# Nanobody substitutions against a peptidase C39-like domain-containing protein

Target, a peptidase C39-like domain-containing protein: MTGVNMRFEFYNENPAGRNVGDCTVRAISKALGQSWDATYWNLCIEGNLLKDMPSSNAVWGAYLRRQGFERDIVRDDMSVADFATENPHGTYILALSGHVVCVQDSIIYDTWDSGNEIVLYYWMKED

Starting nanobody (VHH), numbered sequentially along the chain: DVQLVESGGGLVQPGGSLRLSCAASESKFIYQRMAWYRQGPGEQRELVAVILGSGYTRYADSVKGRFTISRDNAKNMVYLLMSNLRPEDTAVYYCNRFKSGPWGQGTQVTVSS

A model of the two together, with the target as the first chain:
């Protein structure tokens, strides 16, 4: 029996080691393989273009769309862990209530095990 | 874990039509994004058509207006209706959610006069 082993891995690449309201920077930096700093600046640029706060869903969503990501919905009551199980390969950015998390190759990358949180929608890029 | 079985391929003359079918082993699998890909001889696998969980559809430029993706949630089936087929549409066709996922055997479509 080969089962999918759902895993959580602590991930925080904030250069000062802080855990502040930077979940979108954190998740996007992991998903794109870019630094926290580069992600922060790119979100600020997108926010400036839209004249909105970099953390708003409209801004970080617009940034992801510019990077070639698409947004899609999920079924009701789907947890982050459920999502990871059903999508064992690839990189996804999941929007939760008040939080954003990266799931990559079945691993939840966050500052806590957010596996039981409910997914509202997700972003992914297919090349 | 999820198994995908493609069918409906065959030999067809240019201008002809085919409908491909994709069955998934798990009933909830096709409720979300599903796509058709194809791989011609010596080529990389390429995206042909997408249907999102929302129902929005998108197509590669080379097939836009000729191919239609659809799904039937009750039958747990995804379809690709191919019309006005051209020799360059010759390929093995696969269904999947994403390019990185597990692949079935595909179904061969050959367009030849």
């Amino acid at each position: 029996m080969t089962g999918v082993n759902m895993r959580f891995e602590f991930y925080n690449e904030n250069p000062a080691g802080r855990n502040v309201g930077d979940c979108t920077v954190r998740a996007i930096s992991k998903a794109l393989g870019q630094s926290w700093d580069a992600t922060y600046w790119n979100l600020c640029i997108e926010g400036n273009l839209l004249k909105d706060m970099p953390s708003s869903n409209a801004v970080w969503g617009a940034y992801l769309r510019r990077q070639g990501f698409e947004r899609d919905i999920v079924r009701d009551d789907m947890s982050v862990a459920d999502f990871a199980t059903e999508n064992p390969h690839g990189t996804y950015i999941l929007a939760l209530s008040g939080h954003v998390v990266c799931v990559q190759d079945s691993i939840i990358y966050d500052t806590w095990d957010s596996g039981n949180e409910i997914v509202l929608y997700y972003w992914m890029k297919e090349d | 874990d999820v198994q995908l079985v493609e069918s409906g391929g065959g030999l067809v003359q240019p201008g002809g039509s085919l409908r491909l079918s994709c069955a998934a082993s798990e009933s909830k699998f096709i409720y979300q994004r599903m796509a058709w890909y194809r791989q011609g001889p010596g080529e990389q696998r390429e995206l042909v058509a997408v249907i999102l969980g929302s129902g929005y559809t998108r197509y590669a430029d080379s097939v836009k207006g000729r191919f239609t993706i659809s799904r039937d949630n009750a039958k747990n089936m995804v379809y690709l209706l191919m019309s006005n087929l051209r020799p360059e549409d010759t390929a093995v066709y696969y269904c999947n959610r994403f390019k990185s996922g597990p692949w079935g055997q595909g179904t061969q479509v050959t367009v030849s006069s």

All structures and changes in binding described here come from computation, and none has been measured.

## Positions across the CDRs

Taken alone, the S54L variant may well bind less tightly than the starting design, according to the prediction. It replaces a small hydroxyl side chain in CDR2 with a bulky hydrophobic one. Neither design has a reliably placed complex, so contacts cannot explain the drop, and the start remains the running best.

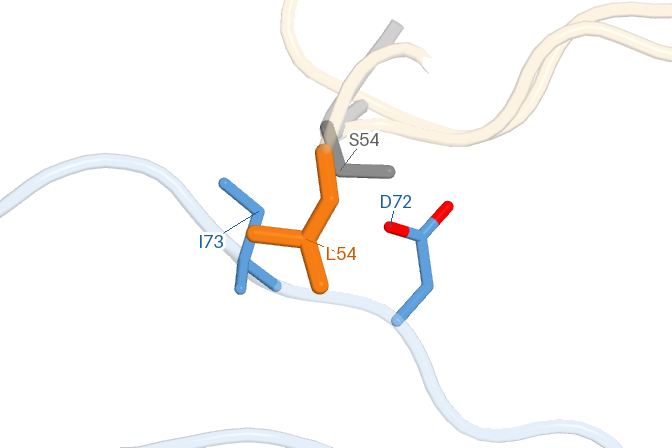
S54L near target Asp72 and Ile73, with the old side chain in gray, the new one in orange and target residues in blue. In every panel, a dashed line is a polar contact in that particular model; the text follows the consensus of the predictions, so the two can differ.

Checked in silico, R33N looks like a downgrade. This CDR1 substitution trades a long, positive side chain for a short, neutral amide. The binder's position on the target stays uncertain, and Arg33 is retained.

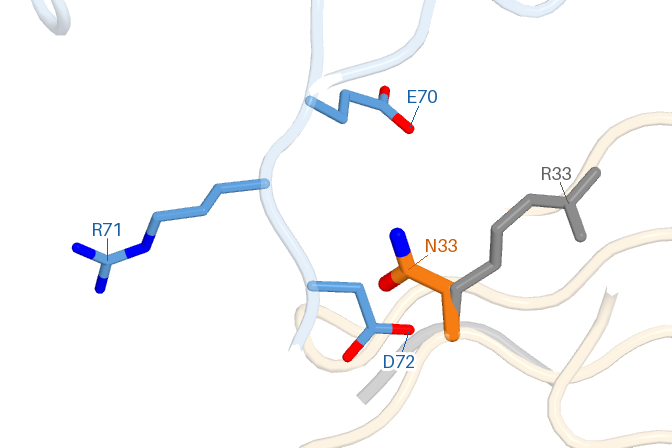
R33N near target Glu70, Arg71 and Asp72, with the old binder laid onto the new pose.

Computed for R97Q: weaker binding to the target. Glutamine can still form hydrogen bonds from this CDR3 position but lacks arginine's charge. With no dependable pose, the loss cannot be traced to a particular partner. Arg97 stays.

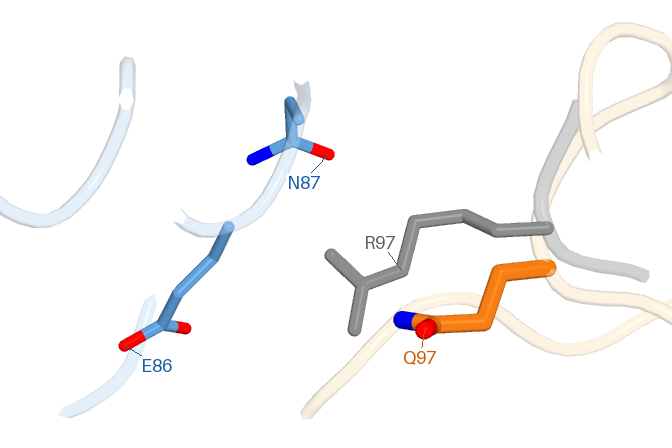
R97Q beside target Glu86 and Asn87.

Our model suggests that R33Y hinders recognition of the target. Again no clear binding mode emerges. An aromatic ring and a small amide both fall short of arginine at this CDR1 position, which may mean that its charge matters. The substitution is dropped.

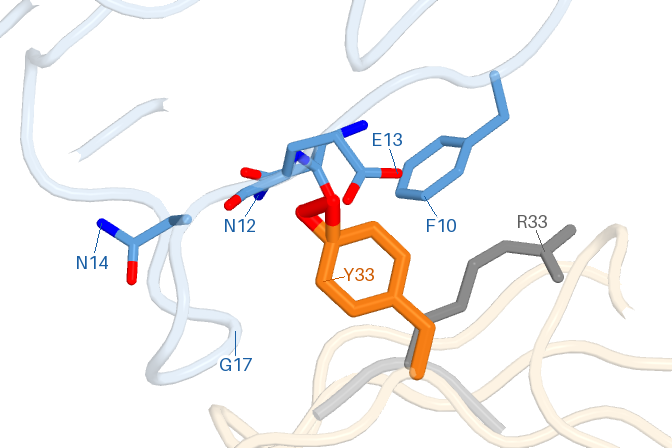
R33Y near target Phe10, Asn12, Glu13, Asn14 and Gly17, with the old binder laid onto the new pose.

For Q32L/R33N/G53Y, the computed verdict is detrimental. The variant makes CDR1 less polar and puts a large ring in place of a CDR2 glycine, and its placement remains unresolved. R33N was already unfavorable alone, so little can be concluded about the other two substitutions. None is carried forward.

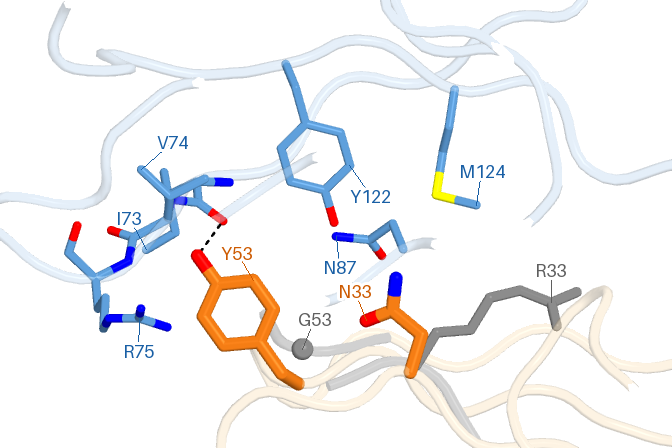
G53Y and R33N with target Ile73, Val74, Arg75, Asn87, Tyr122 and Met124, the old binder laid onto the new pose.

## The base of CDR3

The predicted outcome of F98R is a greatly stabilized complex. The design with Phe98 had no trustworthy pose, whereas this one settles against the target's C-terminal region. Binder Arg98 forms a salt bridge with target Asp127, hydrogen bonds to Tyr92 and to the backbone of His89 and Lys125, and packs against Tyr92 and Met124.

Arginine probably suits this site because its long stalk can lie against nonpolar surface while its charged tip donates hydrogen bonds in several directions. Phenylalanine offers only the packing. This variant becomes the running best.

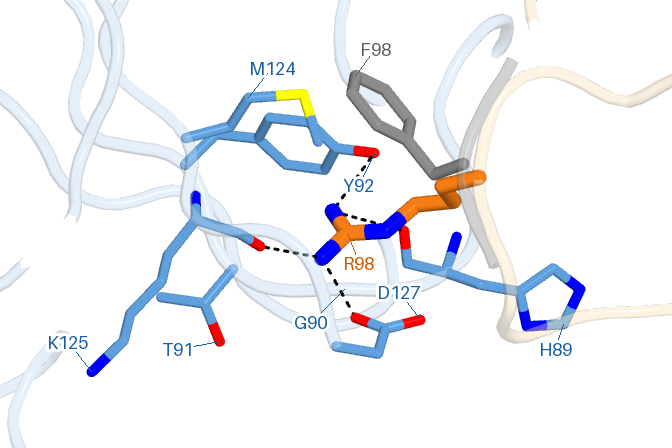
F98R among target His89, Gly90, Thr91, Tyr92, Met124, Lys125 and Asp127.

On its own, R97Y is expected to bind far less tightly than the running best. Binder Arg97 hydrogen bonds to the backbone of target Glu86 and to Asn87, against which it also packs. With tyrosine, the complex no longer has a reliable pose. Since glutamine also fared worse, the site seems to call for a long, positive hydrogen bond donor. Arg97 is kept.

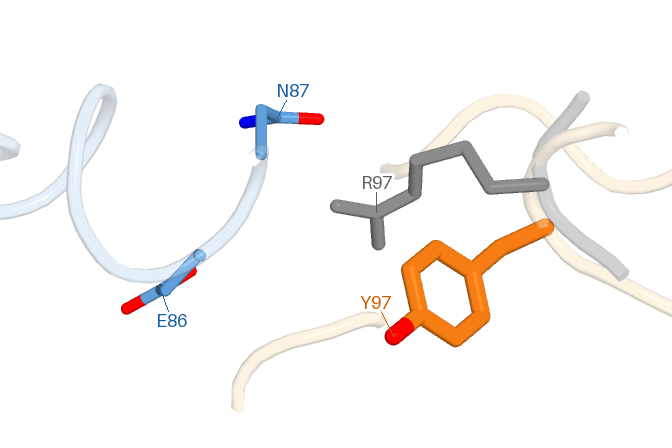
R97Y beside target Glu86 and Asn87.

## CDR2

In silico, L52P looks like a major downgrade. Binder Leu52 rests against Glu70 and Asp72 on a target strand, and with proline the pose becomes uncertain. Proline has less reach, lacks a backbone NH and restricts the chain, so it may distort CDR2 as well as removing that packing. It is not adopted.

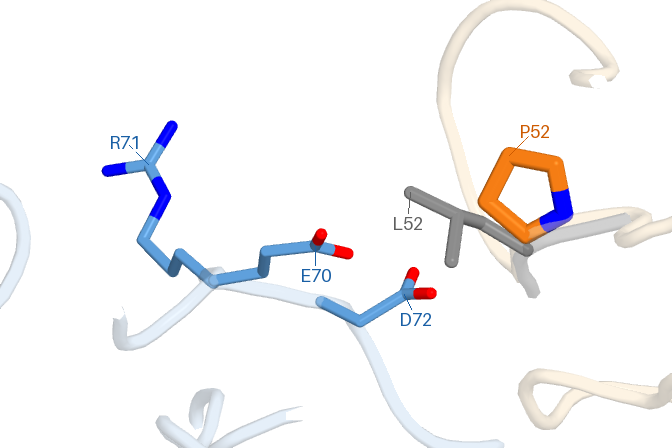
L52P beside target Glu70, Arg71 and Asp72.

Computed for L52T/S54D/R58K: much weaker binding. In the running best, binder Leu52 packs on the target strand, Ser54 makes a backbone hydrogen bond to target Asp72, and Arg58 forms a salt bridge with target Glu70. The variant cannot be placed with confidence. An aspartate at binder position 54 could be repelled by target Asp72, but the three effects cannot be separated. All three are discarded.

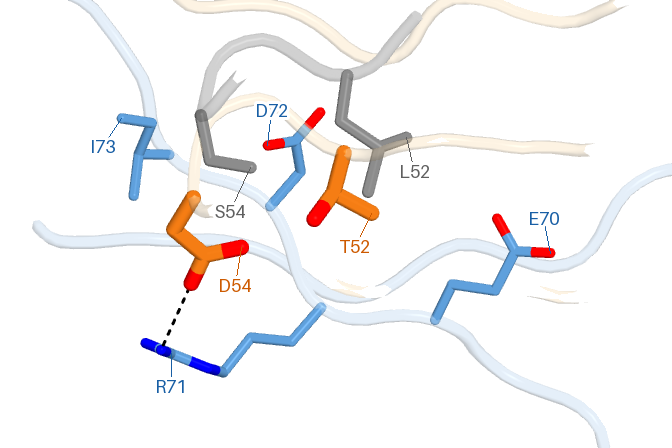
S54D and L52T beside target Glu70, Arg71, Asp72 and Ile73.

## Along CDR3

Our model suggests that G101S has essentially no effect on recognition. Glycine and serine alike only graze target His89 from this CDR3 position. Elsewhere, binder Asp1 gains a hydrogen bond to His89, while binder Gln32 loses its hydrogen bonds to target Asn87 and Tyr122 and its packing on Tyr122. These shifts make no clear net difference, and Gly101 stays.

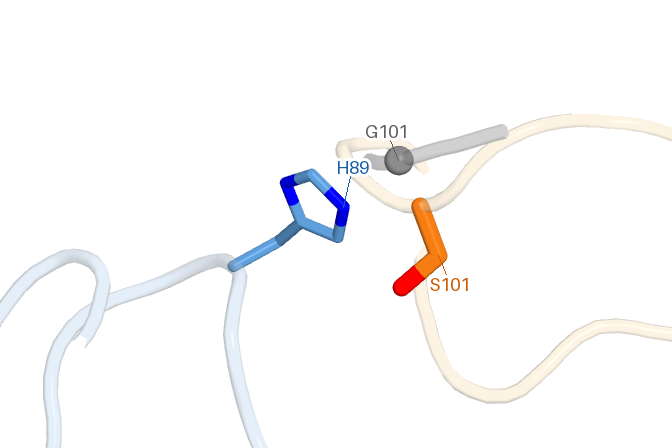
G101S beside target His89.

The modelled verdict on R98K is detrimental. Lysine preserves the salt bridge with target Asp127 and the packing on Met124. It loses the contacts with target Tyr92 and the hydrogen bonds to the backbone of His89 and Lys125, and binder Leu52 also stops packing on target Glu70. Positive charge therefore appears to be only part of what this site needs, with arginine's broad, flat guanidinium group supplying the rest. Arg98 is retained.

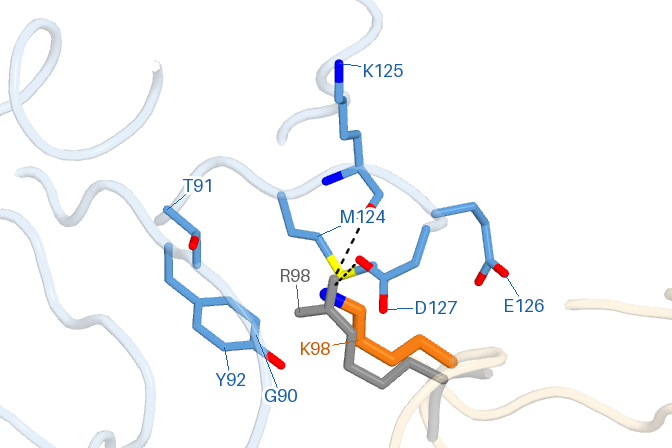
R98K among target Gly90, Thr91, Tyr92, Met124, Lys125, Glu126 and Asp127.

## CDR2 and CDR1

The computed outcome of L52K is a more stable complex. Leucine in this CDR2 position only packed against target Glu70 and Asp72. Lysine keeps the packing on Asp72, forms a salt bridge with Glu70 and hydrogen bonds to the backbone of Arg71. A flexible, positive side chain is plausibly a better match for this acidic strand.

The gain comes even though binder Ser100 loses a hydrogen bond to target Asp127 and binder Pro102 no longer packs on His89. Lys52 joins the running best.

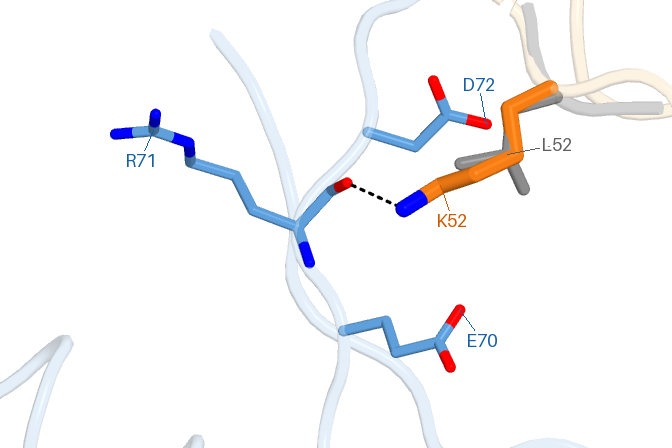
L52K beside target Glu70, Arg71 and Asp72.

Taken together, K28G/Y31F/Q32L may well bind more tightly than the running best, according to the model. All three substitutions lie in CDR1. Binder Lys28 packed against target Arg75, bringing like charges close together, whereas Gly28 makes a backbone hydrogen bond to it. Binder Tyr31 also packed on Arg75, and Phe31 extends that contact to target Ile73 and Val74.

Binder Gln32 hydrogen bonded to target Asn87 and Tyr122 and packed on the latter. Leu32 instead lies against target Val74, Met78 and Phe83. The loop seems to benefit from covering a hydrophobic patch, although no single substitution can be credited. Q32L also appeared in an unfavorable variant earlier, but with different partners and without Arg98. All three are carried forward.

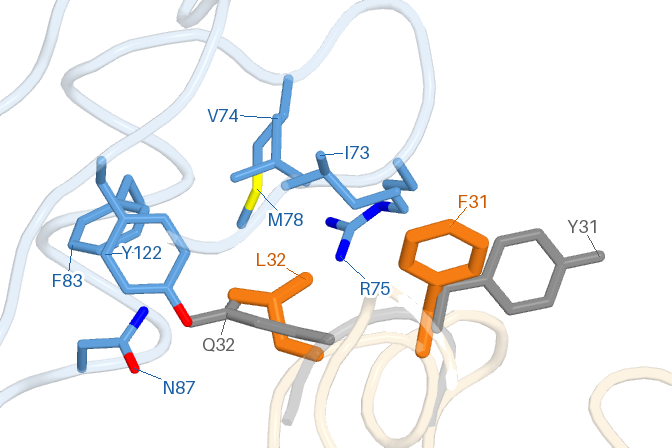
Q32L and Y31F among target Ile73, Val74, Arg75, Met78, Phe83, Asn87 and Tyr122.

Checked in silico, K52H looks like a step down. Histidine in CDR2 packs on target Glu70 and Asp72 and hydrogen bonds to Glu70, but the salt bridge and the bond to the Arg71 backbone are gone. Binder Gly28 also loses its bond to target Arg75. New hydrogen bonds from binder Tyr37 to target Glu126 and binder Ser100 to Asp127 do not make up the difference. Shorter and mostly uncharged, histidine probably shares leucine's inability to pair ionically with the strand. Lys52 stays.

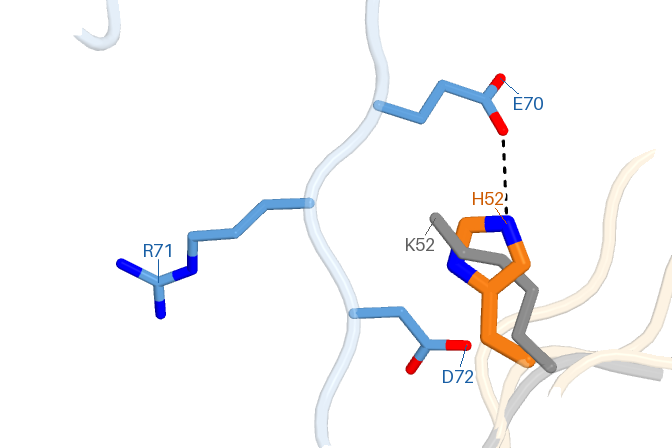
K52H beside target Glu70, Arg71 and Asp72.

## The middle of CDR3

Computed for G101A: practically unaltered binding. Alanine, like glycine and serine, only brushes target His89. Binder Ser100 regains its hydrogen bond to target Asp127 and binder Pro102 its packing on His89, with no clear benefit. The position appears to tolerate small side chains, and the running best keeps glycine.

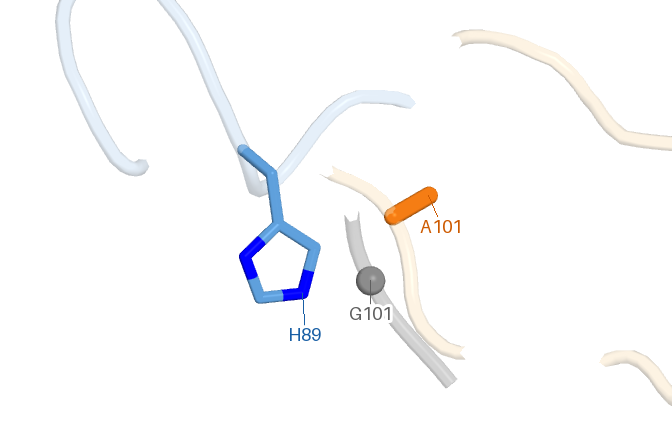
G101A beside target His89.

Our model suggests that K99R leaves recognition about the same. Both side chains are positive and pack on target Asp127. The variant lacks the backbone hydrogen bond from binder Lys99 to Asp127, and binder Arg98 stops packing on that residue, yet neither loss makes an evident difference. Lys99 is kept.

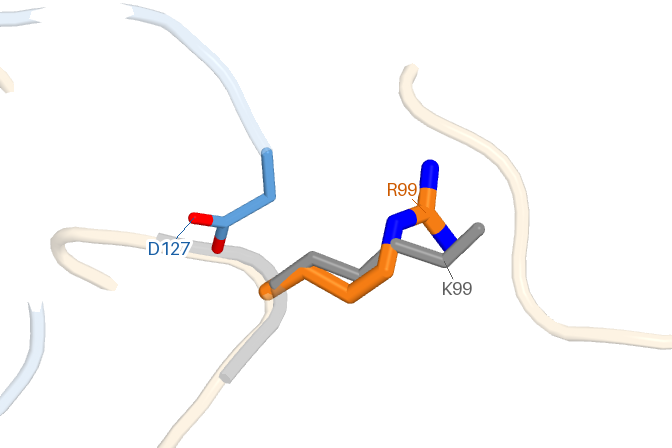
K99R beside target Asp127.

## The whole interface

The best design overall carries K28G/Y31F/Q32L/L52K/F98R. It has a confidently modelled interface and is predicted to bind far better than the start.

Final sequence: DVQLVESGGGLVQPGGSLRLSCAASESGFIFLRMAWYRQGPGEQRELVAVIKGSGYTRYADSVKGRFTISRDNAKNMVYLLMSNLRPEDTAVYYCNRRKSGPWGQGTQVTVSS

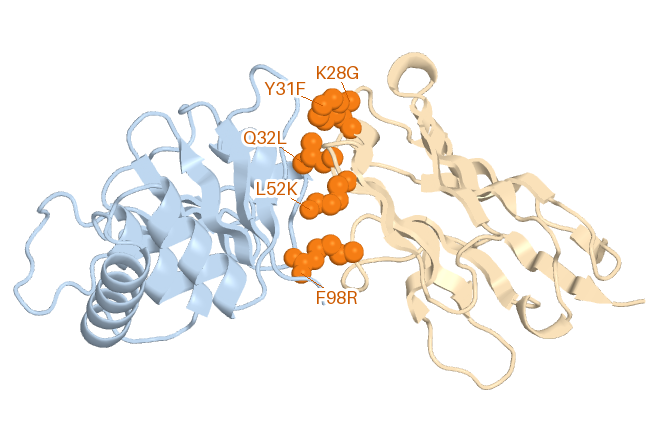
The final complex, with the target in pale blue, the binder in pale orange and side chains that differ from the start as orange spheres.

The predictions favor a binder that meets this target's acidic residues with long, positive side chains. In CDR3, Arg98 gives the largest gain, linking target Tyr92, Met124, the Lys125 backbone and Asp127, while Arg97 engages target Glu86 and Asn87. In CDR2, Lys52 and Arg58 pair with target Glu70, and the backbones of Gly53 and Ser54 bond to target Asp72. Binder Arg33 and Arg58 both form salt bridges with target Glu126.

In CDR1, the favored combination is glycine at position 28, next to target Arg75, with hydrophobic Phe31 and Leu32 over target Ile73, Val74, Met78 and Phe83. Binder position 99 accepts lysine or arginine, and position 101 accepts glycine, alanine or serine.

The predictions argue against replacing binder Arg33, Arg97 or Arg98, even with lysine in the case of Arg98. They also disfavor proline, leucine or histidine at position 52 and, less certainly, leucine or aspartate at position 54.